A phenylalanine on one of the target's helices meets the CDR2 loop of a nanobody (VHH), within a site that runs from nonpolar side chains to a charged edge. The target is an Rha family transcriptional regulator from Enterobacterales.

Target sequence: MTMQSNNIDLMNDKLVDMVFITEFTGLSDKWFYKLISEGKFPKPIKLGRSSRWKESELKEWLYERIEQSRL

Starting nanobody: QVQLVESGGGLVQAGGSLRLSCAASGSISGILFMGWYRQAPGKERELVAAILRRHDFTYYADSVKGRFTISRDNAKNTVYLQMNSLKPEDTAVYYCAALTAEGDDDYWGQGTQVTVSS

Modelled complex:
């Protein structure tokens, strides 16, 4: 029996909400909704009336902010 | 408006250590990251290390991983770059930066020279 588990990677893509994002970044939700409207932050995954993002999208956005701050 | 005051640069022998400091003042609530860039003569400015203002999410360039450590003191609105095992290729002007979510309002210090002699 060969147990080749890729299941560990599944835990890296959990969904987060705006409360998590604001606590993680220290920025208000109004900042993120403005950024979404300007195309500068990923659009949410809509789950009915709820908005979710992949945690990996948040981290990728953070890395992009660092990269794009270069002159 | 954010003002950044850098200190701690200088001349050091290879293998030595320096600690850079950057104190931020003004309207800091919109700052997402604080961090350090460096620019060597004839090269483009490169990111060295960054840290989220509110959390311990950090970034390091591959060239400095394991040798440099970024940290912060939120009571003083200050970030530090501890630079150990310095190499001549670390010679550069080091710039403190305060990075906003949009990038339009990024703030930069004046730069501090770090020179590592062999």
């Amino acid at each position: 029996m060969t147990m080749q588990s890729n299941n560990i990677d599944l835990m890296n893509d959990k969904l987060v909400d705006m409360v998590f994002i604001t606590e993680f970044t220290g920025l208000s939700d109004k900042w993120f909704y403005k950024l979404i409207s300007e195309g500068k932050f990923p659009k949410p995954i809509k789950l009915g009336r709820s908005s979710r993002w992949k945690e990996s999208e948040l981290k990728e956005w953070l890395y992009e902010r660092i990269e794009q701050s270069r002159l | 408006q954010v003002q950044l005051v850098e200190s701690g640069g200088g001349l050091v022998q290879a293998g030595g250590s320096l600690r850079l400091s950057c104190a931020a003042s003004g309207s800091i609530s919109g700052i997402l990251f604080m961090g350090w860039y460096r620019q060597a003569p004839g090269k483009e400015r490169e990111l060295v290390a960054a840290i989220l203002r509110r959390h311990d999410f950090t970034y390091y360039a591959d060239s400095v991983k394991g040798r440099f450590t970024i940290s912060r003191d939120n009571a003083k609105n200050t970030v530090y770059l501890q630079m150990n095992s310095l190499k001549p290729e670390d010679t550069a002007v080091y710039y403190c930066a305060a990075l906003t979510a949009e990038g339009d309002d990024d703030y930069w210090g004046q730069g501090t020279q770090v020179t590592v002699s062999s």

Numbering is sequential along each chain and follows no antibody scheme. At the start, the binder's CDR1 and CDR2 cover that phenylalanine, Phe24, along with target Leu62 and Ile66, while CDR3 reaches target Trp31, Lys34 and Glu38. All structures and binding effects here come from computation rather than experiment.

## Step 1: F33I+A101D

What happens when the starting design takes F33I+A101D, in CDR1 and CDR3?

Prediction: It ranks worse. Binder Phe33 originally rests on target Leu62 and Ile66, while binder Ala101 touches target Trp61 and hydrogen-bonds through its backbone to Arg65. The variant cannot be placed reliably, so either the lost ring or the added charge could be responsible.

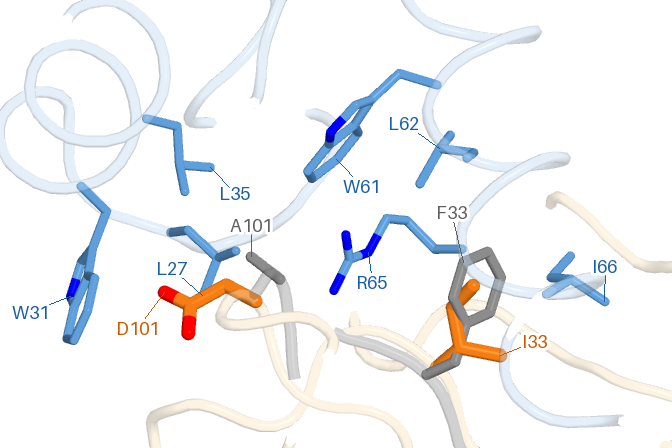
F33I+A101D near target Trp61, Leu62, Arg65 and Ile66, with old side chains gray, new ones orange and target residues blue. In every panel, a dashed line is a polar contact in that particular model; a bond that most other predictions lack is treated as absent in the text.

## Step 2: L32S+G103Y

How does L32S+G103Y, in the same loops, fare?

Prediction: The calculation disfavors it. Binder Leu32 nestles among target Thr25, Leu27, Trp61, Leu62 and Arg65, whereas binder Gly103 only grazes Arg65. The new arrangement is uncertain. A small, polar serine may underfill the leucine's place, but the tyrosine could also contribute.

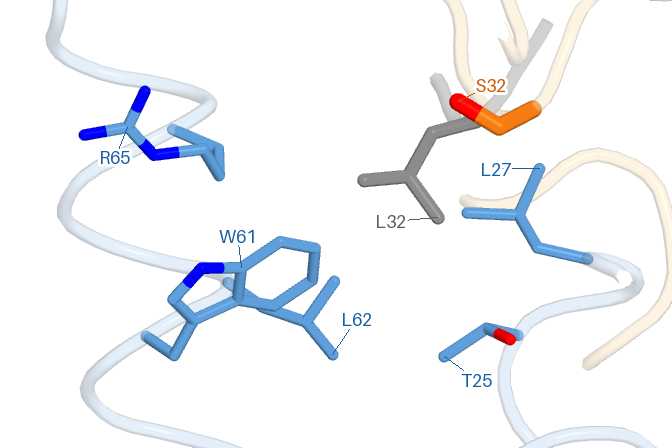
L32S among target Thr25, Leu27, Trp61, Leu62 and Arg65.

## Step 3: L32E+F33A

What follows from changing neighbors in CDR1 with L32E+F33A?

Prediction: Predicted affinity is lower. Both original side chains lie against target Leu62 and its surroundings. No dependable complex emerges, but adding a charge and removing a ring probably suits this oily surface poorly.

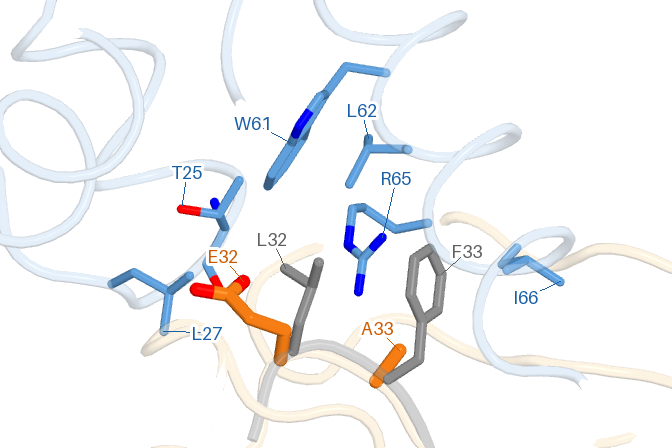
L32E+F33A laid onto the earlier design's pose, near target Leu27, Trp61, Leu62 and Ile66.

## Step 4: L32E+G103K

And if that glutamate comes with a CDR3 lysine, as L32E+G103K?

Prediction: The pair is expected to reduce affinity. Its contacts are unresolved, though glutamate would sit by target Leu27 and Trp61, and lysine near the like-charged target Arg65. Every replacement of binder Leu32 has lost ground, always alongside another change.

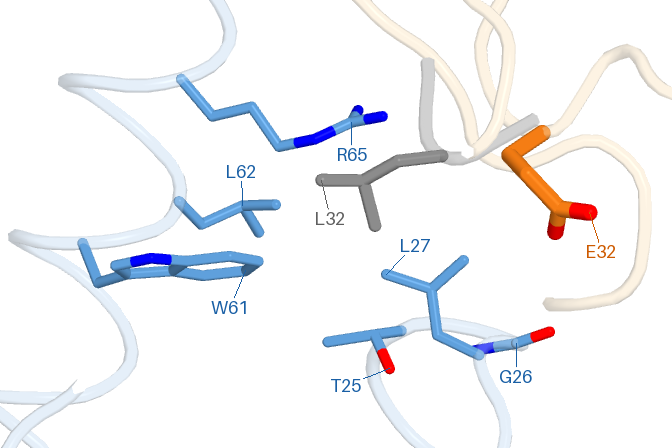
L32E beside target Thr25, Leu27, Trp61 and Leu62.

## Step 5: D106Y

What does D106Y do near the end of CDR3?

Prediction: The rank is about the same, and the change is not kept. Binder Asp106 just brushes target Ser69, while tyrosine hydrogen-bonds to it and lies against both Ser69 and Leu71. The contacts do not explain why this brings no gain.

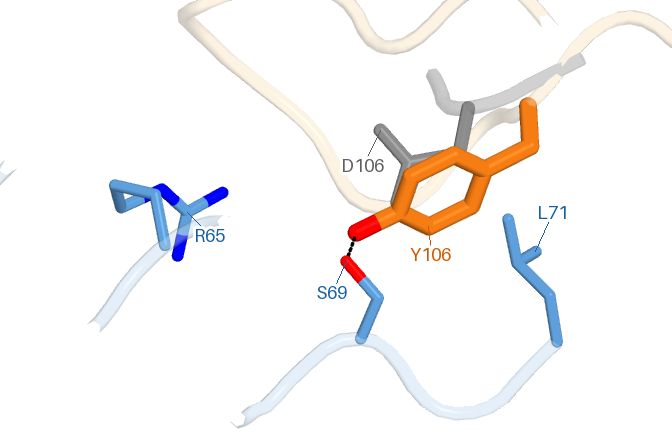
D106Y with target Arg65, Ser69 and Leu71.

## Step 6: F33N+F57Y

How does F33N+F57Y, replacing phenylalanines in CDR1 and CDR2, compare?

Prediction: It is disfavored by the calculation. Binder Phe57 spans target Phe24, Lys59, Leu62 and Tyr63, sharing Leu62 with binder Phe33. The variant's placement is unclear. Tyrosine keeps a ring, which makes the polar asparagine the likelier cause, though neither is tested alone.

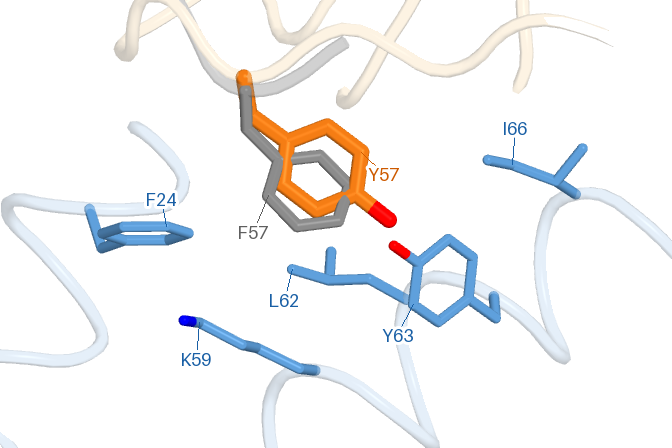
F57Y overlaid on the earlier design's pose, with target Phe24, Lys59, Leu62 and Tyr63.

## Step 7: E102Q

What comes of removing a CDR3 charge with E102Q?

Prediction: Predicted affinity is essentially unchanged, so glutamate stays. Binder Glu102 touches target Trp31 and Leu35 and forms a salt bridge with Lys34, but lies near the like-charged Glu38. Glutamine keeps the Trp31 contact and makes a backbone hydrogen bond to target Arg65. Losing both attraction and repulsion may roughly cancel out.

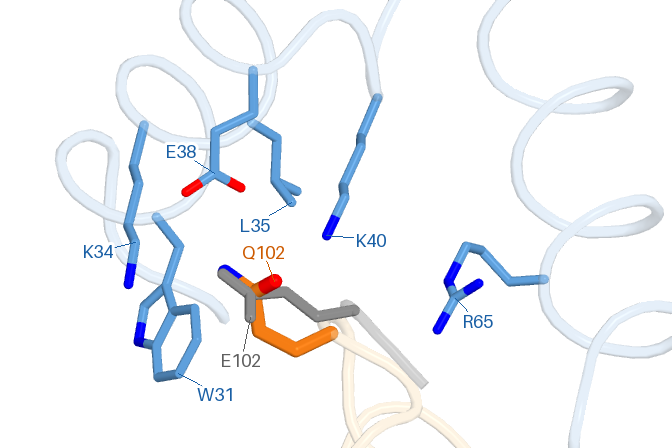
E102Q near target Trp31, Lys34, Glu38 and Arg65.

## Step 8: F33I+L52W

Where does F33I+L52W rank, with a ring removed from CDR1 and another added to CDR2?

Prediction: It ranks worse. Binder Leu52 fits against target Phe24 and Leu62, and binder Phe33 against Leu62 and Ile66. Tryptophan might crowd this area, or isoleucine cover it poorly, but there is no trustworthy structure to decide.

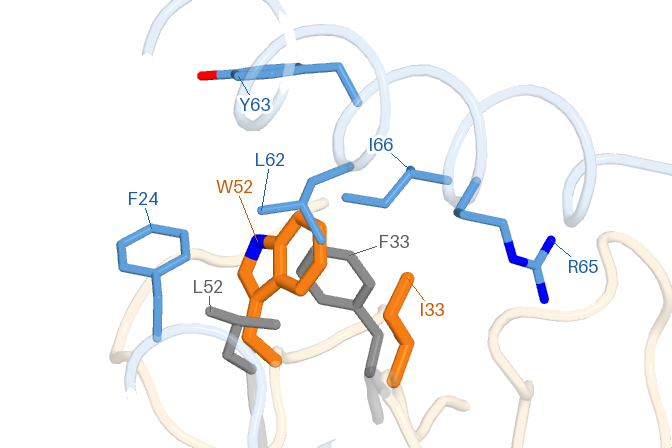
F33I+L52W with target Phe24, Leu62 and Ile66.

## Step 9: E102W+D104Y

What if CDR3 trades acids for aromatics through E102W+D104Y?

Prediction: The calculation has no clear preference, and the pair is set aside. Binder Trp102 lies along target Trp31, Lys34 and Leu35 without the salt bridge, and binder Tyr104, like the aspartate, only skims target Lys40. Binder Arg45 also picks up target Leu71. The added packing may merely offset the lost charge pairing.

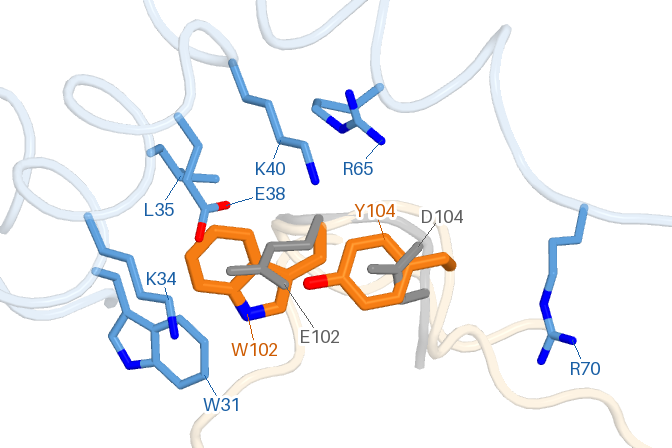
E102W+D104Y near target Trp31, Lys34, Leu35 and Lys40.

## Step 10: F57H+Y59E

How does a more polar CDR2, made by F57H+Y59E, perform?

Prediction: It ranks about level, leaving the start as the best design so far. Binder residue 57 keeps target Phe24 but loses Lys59, Leu62 and Tyr63, and residue 59 keeps Ile66 but loses Tyr63. Binder Tyr37 drops its hydrogen bond to target Ser69, while binder Leu99 gains Ile66. Why these losses cost so little is unclear.

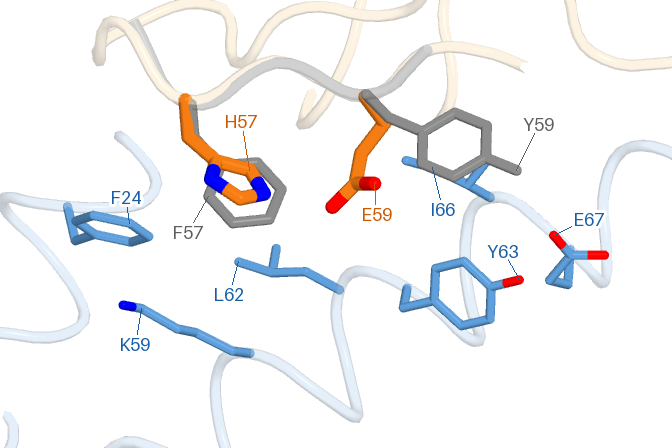
F57H+Y59E with target Phe24, Tyr63 and Ile66.

## Step 11: F33L+A101D

What is the effect of F33L+A101D, in CDR1 and CDR3?

Prediction: Affinity is expected to fall. The original residues touch target Leu62, Ile66 and Trp61, and the variant finds no convincing position. The result echoes step 1, but both include A101D, so the ring's contribution remains unseparated.

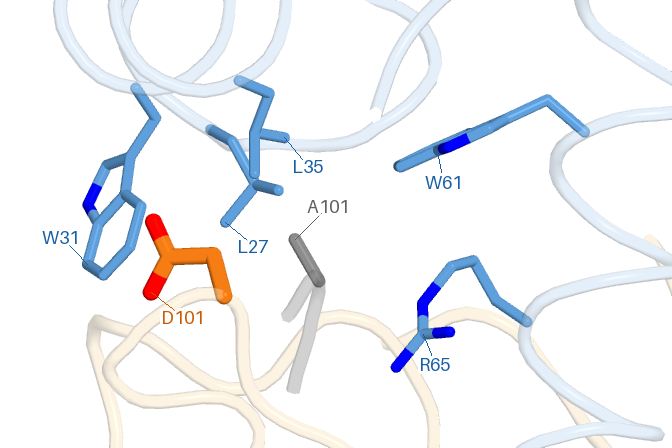
A101D superimposed on the earlier design's pose, near target Trp31, Trp61 and Arg65.

## Step 12: F33Y+G103P

What do a CDR1 hydroxyl and a CDR3 proline, F33Y+G103P, bring?

Prediction: The pair is favored by the calculation and gives the new best design so far. Binder Tyr33 still covers target Leu62 and Ile66 and adds a hydrogen bond to the Leu62 backbone. Binder Pro103 meets target Lys40 and Gln68, where glycine hardly reached Arg65. Binder Glu102 gains a salt bridge to Lys40, and binder Leu32 loses Arg65. The new bonds, a stiffer loop or both may help.

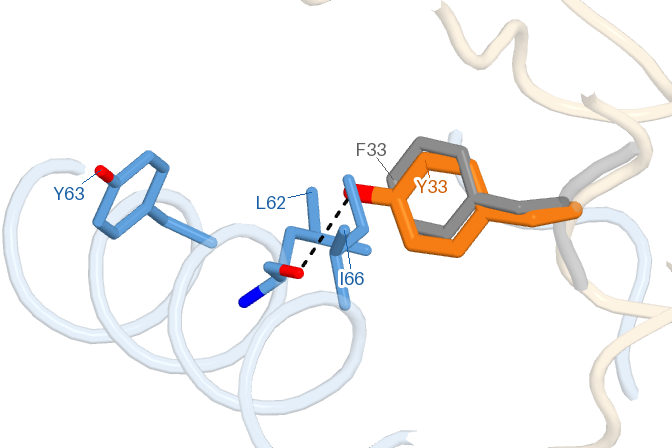
F33Y beside target Leu62, Tyr63 and Ile66.

## Step 13: E102Y

With F33Y+G103P in place, how does E102Y in CDR3 fare?

Prediction: Predicted affinity is higher, and the change is kept. Tyrosine gives up salt bridges to target Lys34 and Lys40 but retains the Trp31 contact and the backbone hydrogen bond to Arg65. It also leans on target Leu35 and Glu38, hydrogen-bonding to the latter. Binder Pro103 gains Arg65, while binder Ala101 loses target Trp61.

Glutamine and tryptophan brought no gain here, so turning repulsion from Glu38 into a hydrogen bond may matter more than neutrality or bulk alone. Those variants, however, were built on the starting design.

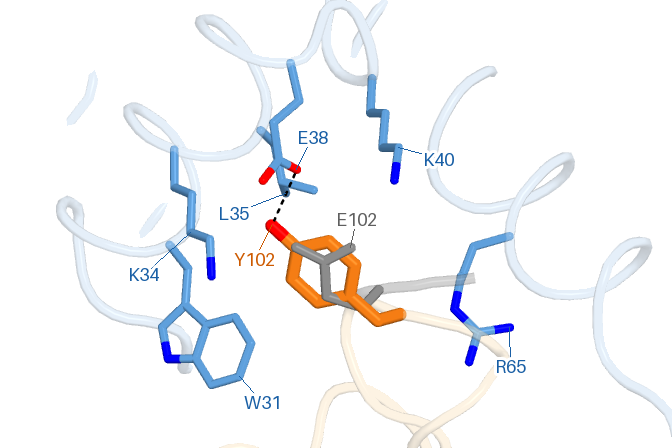
E102Y among target Trp31, Leu35, Glu38 and Arg65.

## Step 14: A50V+R54V

What results from placing valines in CDR2 with A50V+R54V?

Prediction: The pair is expected to enhance affinity and is carried forward. Binder Val50 settles against target Ile66, which alanine scarcely reached. Binder Val54 touches target Thr25 and Gly26, as arginine did. Better filling beside Ile66 is a plausible reason, but a shorter, uncharged residue 54 could also help.

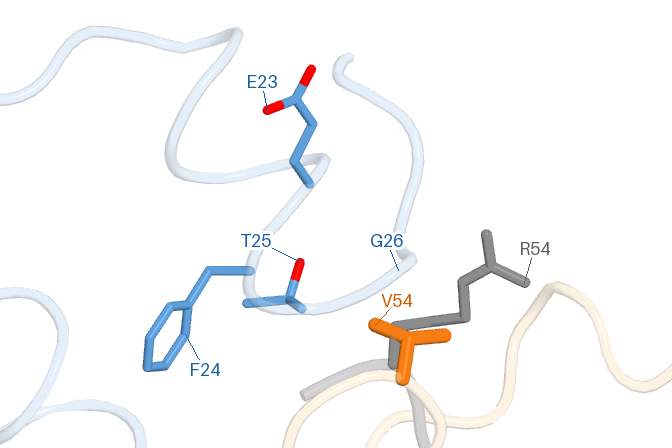
R54V near target Phe24, Thr25 and Gly26.

## Step 15: H55R

What does H55R, also in CDR2, do?

Prediction: It ranks far worse than the best design so far. Binder His55 rests against target Phe24, and with arginine the complex cannot be modelled reliably. A compact ring probably suits that phenylalanine better than a long, charged chain does.

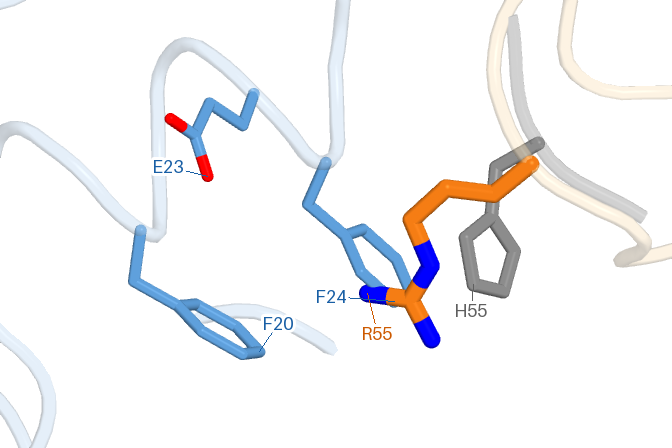
H55R laid onto the earlier design's pose, with target Phe20, Glu23 and Phe24.

## Step 16: H55R+D104E

How does H55R+D104E, which also lengthens a CDR3 acid, compare?

Prediction: Predicted affinity is far lower, and neither change is kept. Binder Asp104 has no lasting target contact, and the variant's geometry is again uncertain. Since H55R alone does similar damage, replacing the histidine at target Phe24 is the likely cause.

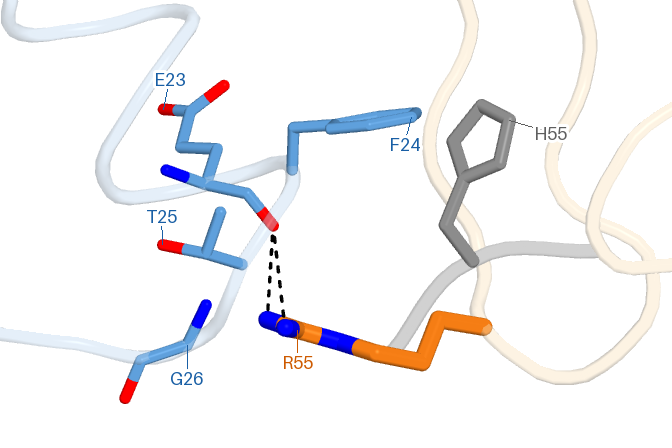
H55R beside target Glu23, Phe24, Thr25 and Gly26.

## What the target wants

The best design overall carries F33Y+A50V+R54V+E102Y+G103P. It ranks far better than the start, and its interface is predicted with moderate confidence.

Final nanobody: QVQLVESGGGLVQAGGSLRLSCAASGSISGILYMGWYRQAPGKERELVAVILRVHDFTYYADSVKGRFTISRDNAKNTVYLQMNSLKPEDTAVYYCAALTAYPDDDYWGQGTQVTVSS

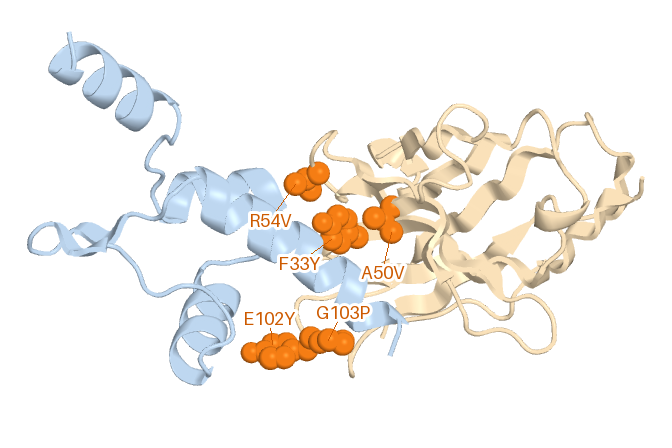
The whole final complex, with the target pale blue, the binder pale orange and side chains that differ from the start as orange spheres.

The predictions favor largely nonpolar cover over target Phe24, Trp61, Leu62 and Ile66, supplied by binder Leu32, Tyr33, Val50 and Leu52, with His55 against Phe24. Binder Phe57 and Tyr59 extend this surface but tolerate more polar replacements.

They also favor tyrosines that combine packing with a hydrogen bond: binder Tyr102 to target Glu38, and binder Tyr33 to the backbone of target Leu62. Only Tyr102 is shown to help as a single change, whereas Tyr33 with Pro103 and Val50 with Val54 are supported as pairs. The CDR3 backbone and binder Asp106 engage target Arg65 in the final model.

The clearest thing to avoid is arginine at binder position 55. Paired changes also argue against polar or charged residues at 32, losing the ring at 33, and possibly tryptophan at 52 or aspartate at 101. Extra contact, as with tyrosine at 106, does not by itself raise predicted affinity.